A histidine lay near the middle of the binding site on the target, a globin domain-containing protein from sea anemones (Actiniaria). Around it were helices bearing both nonpolar and charged side chains, and a loop rich in phenylalanine.

The target sequence was: MSSLLRRISKSLASLIWGDEEPVLDDNQIQLIRNSWEKVEKGDLQETGLVVFKRLFEIAPYLRDRFPFGHNPESKGLRTHALGVMETVGVAVKNLDNPVILKNKLLELGQFHKPFGLTDTDYQNVGAAILWTLAAGLGEDFTPETKDAWGAAYGYIQKTMEEGSQ

The starting minibinder, 69 residues long, was: VSIEELTREERRRQARRLHRAAERILREYERRKRRGEKGSEEDALRAFKYFYLLNRYLMAGGDTNFDFD

Predicted starting complex, target first:
Amino acid sequence: MSSLLRRISKSLASLIWGDEEPVLDDNQIQLIRNSWEKVEKGDLQETGLVVFKRLFEIAPYLRDRFPFGHNPESKGLRTHALGVMETVGVAVKNLDNPVILKNKLLELGQFHKPFGLTDTDYQNVGAAILWTLAAGLGEDFTPETKDAWGAAYGYIQKTMEEGSQ
Amino acid sequence: VSIEELTREERRRQARRLHRAAERILREYERRKRRGEKGSEEDALRAFKYFYLLNRYLMAGGDTNFDFD
Repeated sequence: MSSLLRRISKSLASLIWGDEEPVLDDNQIQLIRNSWEKVEKGDLQETGLVVFKRLFEIAPYLRDRFPFGHNPESKGLRTHALGVMETVGVAVKNLDNPVILKNKLLELGQFHKPFGLTDTDYQNVGAAILWTLAAGLGEDFTPETKDAWGAAYGYIQKTMEEGSQ
Repeated sequence: VSIEELTREERRRQARRLHRAAERILREYERRKRRGEKGSEEDALRAFKYFYLLNRYLMAGGDTNFDFD
């Protein structure tokens, strides 16, 4: 039974992820979805704005690379912040659909190509997102939840960089 | 006519149009989510495409302090 169950599980994982190992396990996907649900119950646009304000704190040079970087109270930054958060929500929805997720992230990477984002730029965005989740979720942002989000963001960054080539 | 050949005012006009389109799509997507209605994931990505296009228009002229009011 355990040998058959392992073969069935391996075949399903291969169907979902192809022949590559999964980036996230089912528990990590659940941790991300549970924490994201709490974020969505709040003001998603304001949460996204906090991400950008944190980003500009840790990476001040990005203010000059972004059309609203010197106008943090702008309608443009608020709308963009909401768009970013809704895109994160789409990714969270598709964590168990790796073909769909990868295709969406490759397309998103193509749109980022004109900006010439470096590994450091993506790492700063990831740091700003994780900091914002920690601040908003408090004790609900357990070490295991943080690790799950870190792994998910690493995949997002890798795939978006691949799509920007 | 390329983005770089446009004047600053022409680039801002295009950015305003794209911003209004993105804002409308996101508001409709969020409204459907709150009602429990199915929303197209393509709408979120399409709004993001409009943000990338408006960024190209503004950043061709170095507009880092523009607001759409």

That histidine, His80, faced the binder's second helix, while the first helix and a tail loop made further contacts. All structures and binding outcomes described here were predicted by a model, and none was measured.

The first design had phenylalanine in place of Met59, a second-helix residue that rested against target Arg65, Phe66 and Pro67. Compared with the start, it showed a loss of predicted affinity. No reliable pose emerged, but a rigid ring may have fitted this loop less well than flexible methionine.

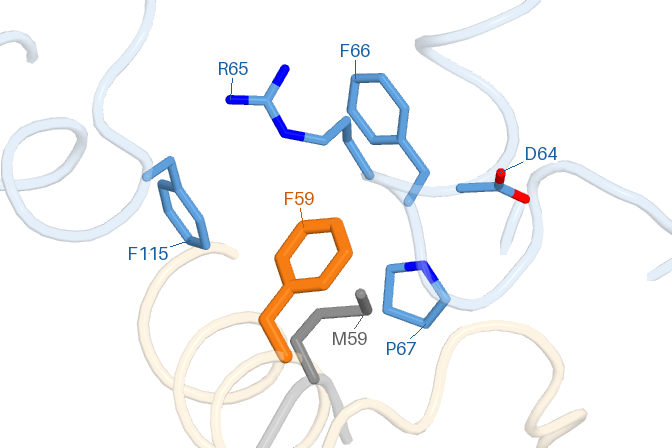
Phenylalanine in place of Met59 near target Arg65, Phe66 and Pro67, with the old side chain gray, the new one orange and target residues blue. Each close-up shows one of several predicted models, with close polar atoms joined by dashes; the text goes by what most predictions agree on, which may be fewer bonds.

Alanine in place of Arg56 came with tyrosine in place of Leu58. The arginine had grazed target Pro114, and the leucine had lain against target Pro67 and Phe68. The pair was predicted to impair binding. With the pose uncertain, neither change could be blamed alone, although tyrosine may have crowded the loop.

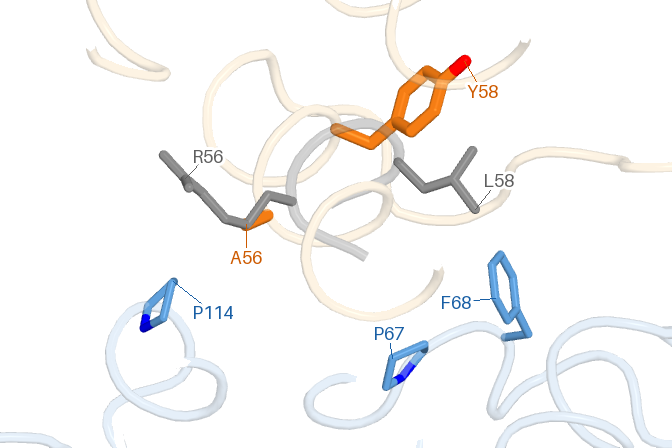
Alanine in place of Arg56 and tyrosine in place of Leu58, near target Pro67, Phe68 and Pro114.

Another design combined glycine in place of Ala44, which had lightly touched target Thr87 and Val90, with alanine in place of Asp67, a tail residue that had met target Ser74 and hydrogen-bonded to the Lys75 backbone. Computed affinity was compromised. The binder could not be placed reliably; a loosened helix or a lost hydrogen bond could have been responsible.

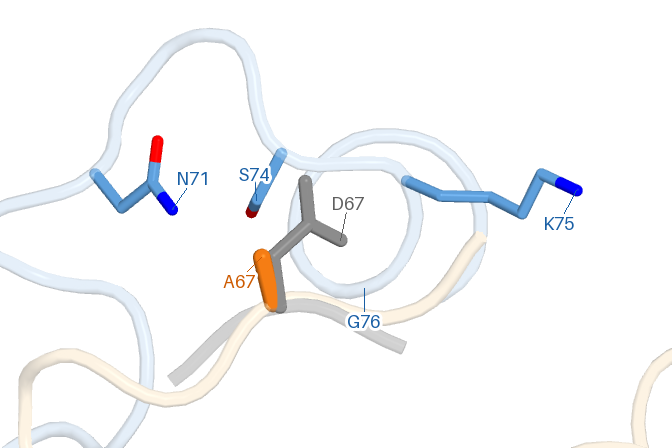
Alanine in place of Asp67, near target Ser74 and Lys75.

Tryptophan in place of Met59 again altered the contact with target Arg65, Phe66 and Pro67. The model suggested that it hindered recognition, and offered no trustworthy pose. Both aromatic replacements had fared worse, implying a preference for a slender side chain.

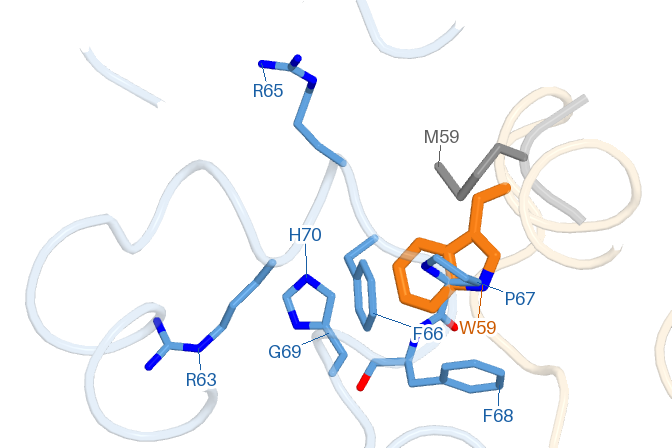
Tryptophan in place of Met59, near target Arg65, Phe66 and Pro67.

Serine in place of Asp67 changed only the tail residue bonded to the backbone of target Lys75. Relative to the start, still the best design so far, this binder lost predicted affinity. Its contacts were unresolved, but the shorter, neutral serine may have been a poorer hydrogen-bond partner.

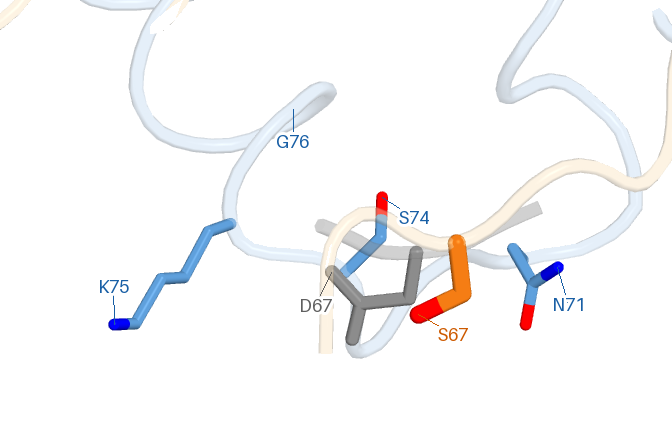
Serine in place of Asp67, near target Ser74, Lys75 and Gly76.

Next came leucine in place of Tyr52, a second-helix residue that had pressed against target Phe111, His112 and Phe115 and hydrogen-bonded to His112. The change was predicted to improve binding greatly, giving a new best design so far. Leucine kept those neighbors without the hydrogen bond, while binder Leu45 reached target Val90 and binder Arg56 settled against target Pro114 and Phe115. The smaller side chain probably let the helix sit closer.

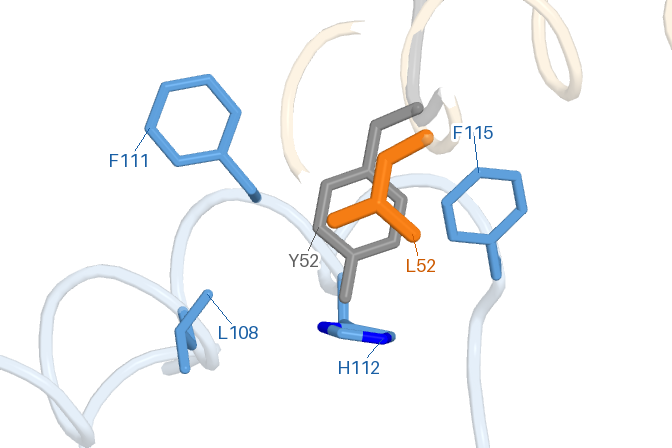
Leucine in place of Tyr52, near target Phe111, His112 and Phe115.

On that background, aspartate in place of Glu41 was paired with tryptophan in place of Ala44. The glutamate had touched target Val90, hydrogen-bonded to Asn94 and formed a salt bridge with Lys104; the alanine had skimmed target Thr87 and Val90. Modelled affinity was severely compromised. Aspartate bridged to target Lys93 and Lys104, and tryptophan met target Glu86, Thr87 and Val90, but binder Leu26, Glu30 and Leu45 lost contacts. The bulky ring may have wedged the proteins apart, though its effect was not isolated.

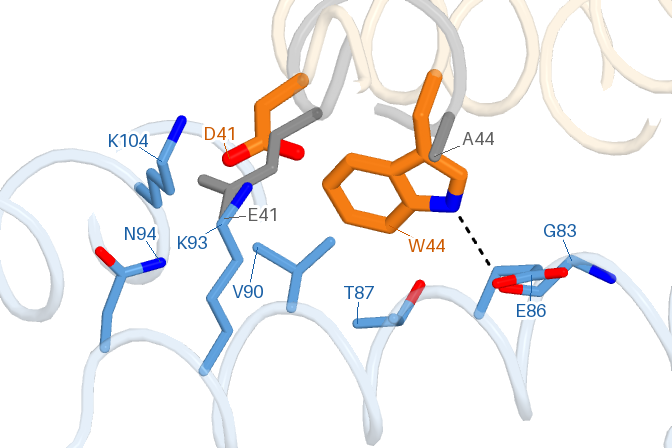
Aspartate in place of Glu41 and tryptophan in place of Ala44, near target Thr87, Val90, Lys93 and Lys104.

Valine in place of Leu26 shortened a first-helix side chain that had covered target Leu82, Gly83 and Glu86. According to the model, it greatly hindered recognition, leaving no dependable pose. Valine, which also favors helices less, perhaps could not reach the surface left open by the target's glycine.

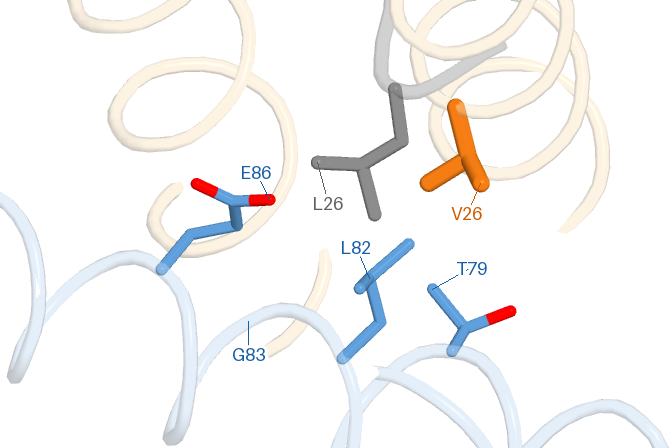
Valine in place of Leu26, near target Leu82, Gly83 and Glu86.

Phenylalanine in place of Asn65 changed a tail residue whose backbone had hydrogen-bonded to that of target Pro67. Against the best design so far, predicted affinity fell sharply. No clear contacts were available to explain this, although a large nonpolar ring might have reshaped the tail.

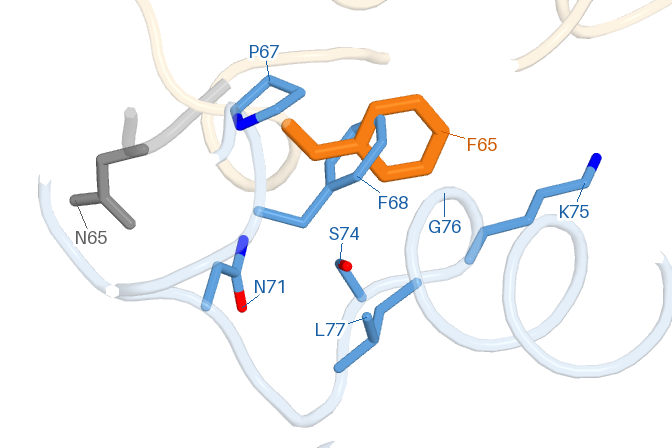
Phenylalanine in place of Asn65, near target Pro67, Phe68 and Asn71.

Tyrosine in place of Asn55 was combined with proline in place of Leu58. Both original residues had touched target Pro67, with the asparagine also meeting target Phe115 and the leucine target Phe68. The combination was expected to impair binding severely. Its pose was doubtful; proline could have broken the helix, and tyrosine could have been too large.

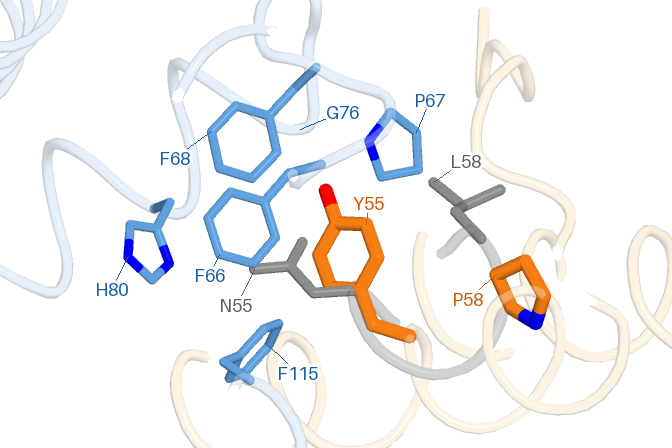
Tyrosine in place of Asn55 and proline in place of Leu58, near target Pro67, Phe68 and Phe115.

Aspartate in place of Glu41 returned, now with glutamate in place of Asp63. Binder Glu41 had engaged target Val90, Asn94 and Lys104, whereas Asp63, in the tail, had only brushed target Pro67. Computed affinity was improved, and both changes were carried forward. Asp41 retained the old partners and added a salt bridge to target Lys93, while Glu63 remained peripheral. New hydrogen bonds joined the backbones of binder Gly39, Thr64 and Phe66 to target Lys93, Gly69 and Pro67, respectively. Better charge pairing and a better seated tail may both have contributed, so neither change earned sole credit.

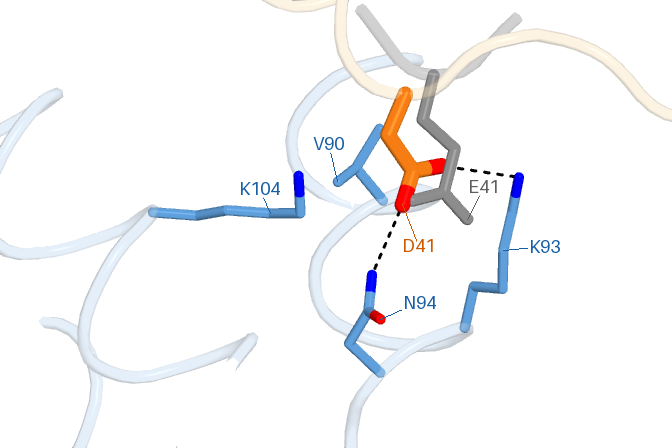
Aspartate in place of Glu41, near target Lys93, Asn94 and Lys104.

Valine in place of Gly39 altered the loop between the binder's helices, where the glycine backbone had hydrogen-bonded to target Lys93. The model suggested enhanced recognition, and the change was kept. Valine made only glancing contact with Lys93 and the bond was gone, so the contacts did not explain the gain. It may have stiffened the loop.

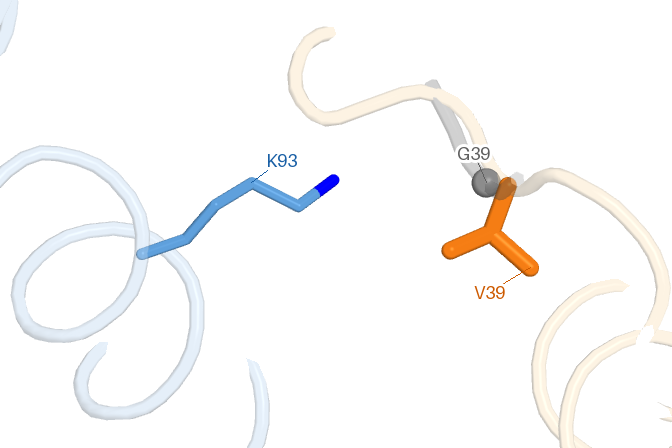
Valine in place of Gly39, near target Lys93.

Leucine in place of Phe51 removed a second-helix ring that had leaned on target Thr79 and His80. This binder gained predicted affinity over the best design so far and succeeded it. Leucine preserved both contacts and its backbone hydrogen-bonded to His80. Binder Leu54 and Asn55 also reached that histidine, the latter with a hydrogen bond. Less bulk apparently allowed a closer fit around it.

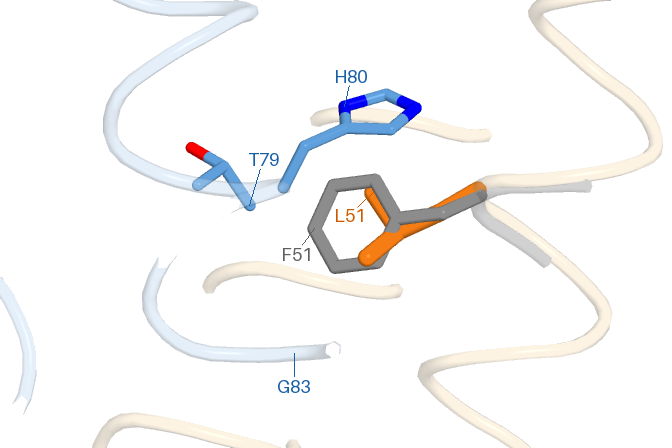
Leucine in place of Phe51, near target Thr79, His80 and Gly83.

Glutamate in place of Asp41 was then paired with aspartate in place of Thr64. Binder Asp41 had engaged target Val90, Lys93, Asn94 and Lys104; the threonine had touched target Asp64 and shared backbone hydrogen bonds with target Gly69 and His70. Predicted affinity was heavily compromised, with no credible pose. Since earlier designs had accommodated Glu41, repulsion between the new aspartate and target Asp64 seemed the likelier cause, though unproven.

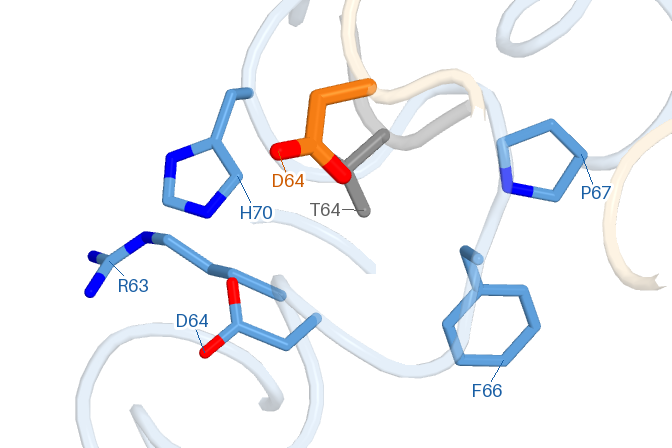
Aspartate in place of Thr64, near target Arg63, Asp64 and His70.

Glutamine in place of Glu30 neutralized a first-helix residue that had touched target Leu82 and sat near the similarly charged Glu86. In the model, recognition was essentially unaffected, and the change was not kept. Glutamine still met Leu82, suggesting that the repulsion had cost little.

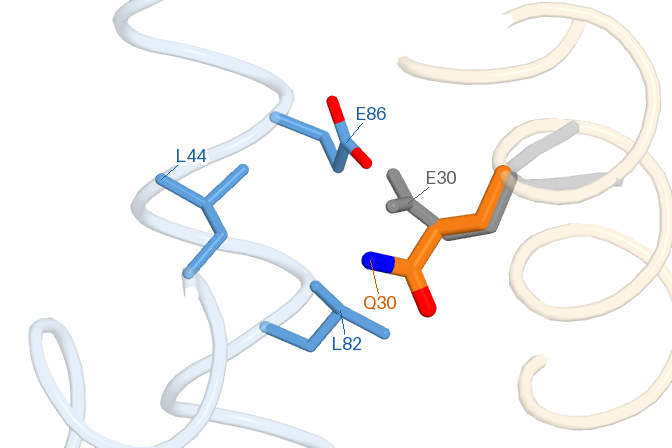
Glutamine in place of Glu30, near target Leu82 and Glu86.

Arginine in place of Lys33 changed a first-helix residue that had formed salt bridges with target Glu40 and Glu86. Predicted affinity was about that of the best design so far, and lysine stayed. Arginine bridged to Glu86 and merely touched Glu40. Binder Arg34 gained a hydrogen bond to the Glu40 backbone, while binder Asn65 lost one to target Asn71, so gains and losses may have balanced.

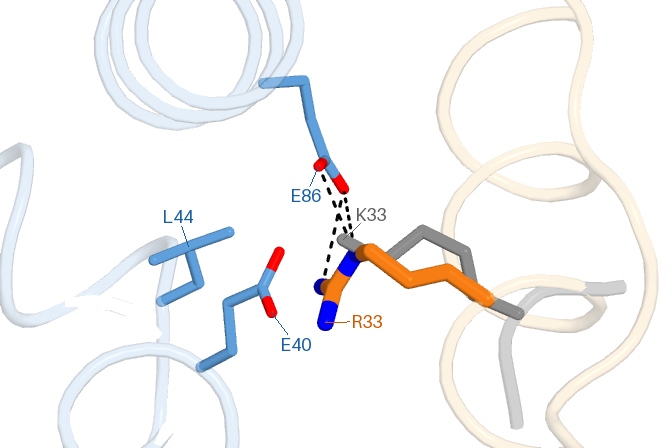
Arginine in place of Lys33, near target Glu40 and Glu86.

The best design overall carried Val39, Asp41, Leu51, Leu52 and Glu63, and was predicted to bind far better than the start, with a confidently modelled interface.

Its sequence was: VSIEELTREERRRQARRLHRAAERILREYERRKRRGEKVSDEDALRAFKYLLLLNRYLMAGGETNFDFD

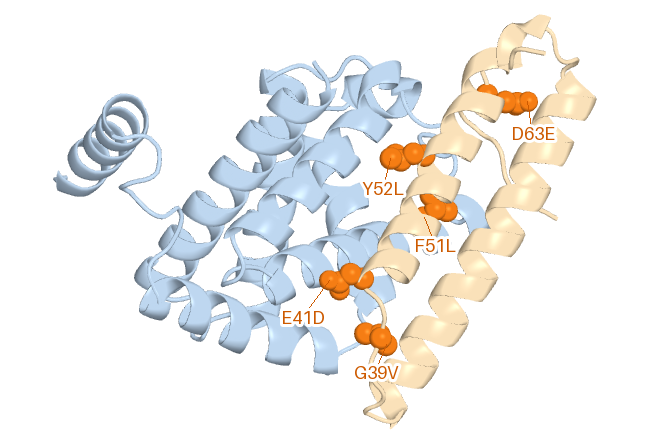
The final complex, with the target pale blue, the binder pale orange and side chains that differ from the start as orange spheres.

Against this target, the predictions favored moderately sized nonpolar side chains at the center of the binder's second helix: Leu52 against target Phe111, His112 and Phe115, and Leu51 beside target His80, supported by binder Leu54 and Asn55. Binder Phe48, never varied, covered the neighboring surface around target Val84 and Leu108. On the flanks, the model preferred the reach of binder Leu26 and the flexibility of Met59.

At the binder's edges, the favored arrangement had valine at position 39, aspartate at 41 near the target's lysines, and a tail that retained Thr64, Asn65 and Asp67 and hydrogen-bonded to the target's loop. Conservative changes at binder positions 30 and 33 mattered little. The predictions argued against aromatic rings at 51, 52, 59 and 65 and shorter side chains at 26 and 67. Less certainly, because these changes came in pairs, they also discouraged glycine or tryptophan at 44, tyrosine or proline at 58, and a negative charge at 64.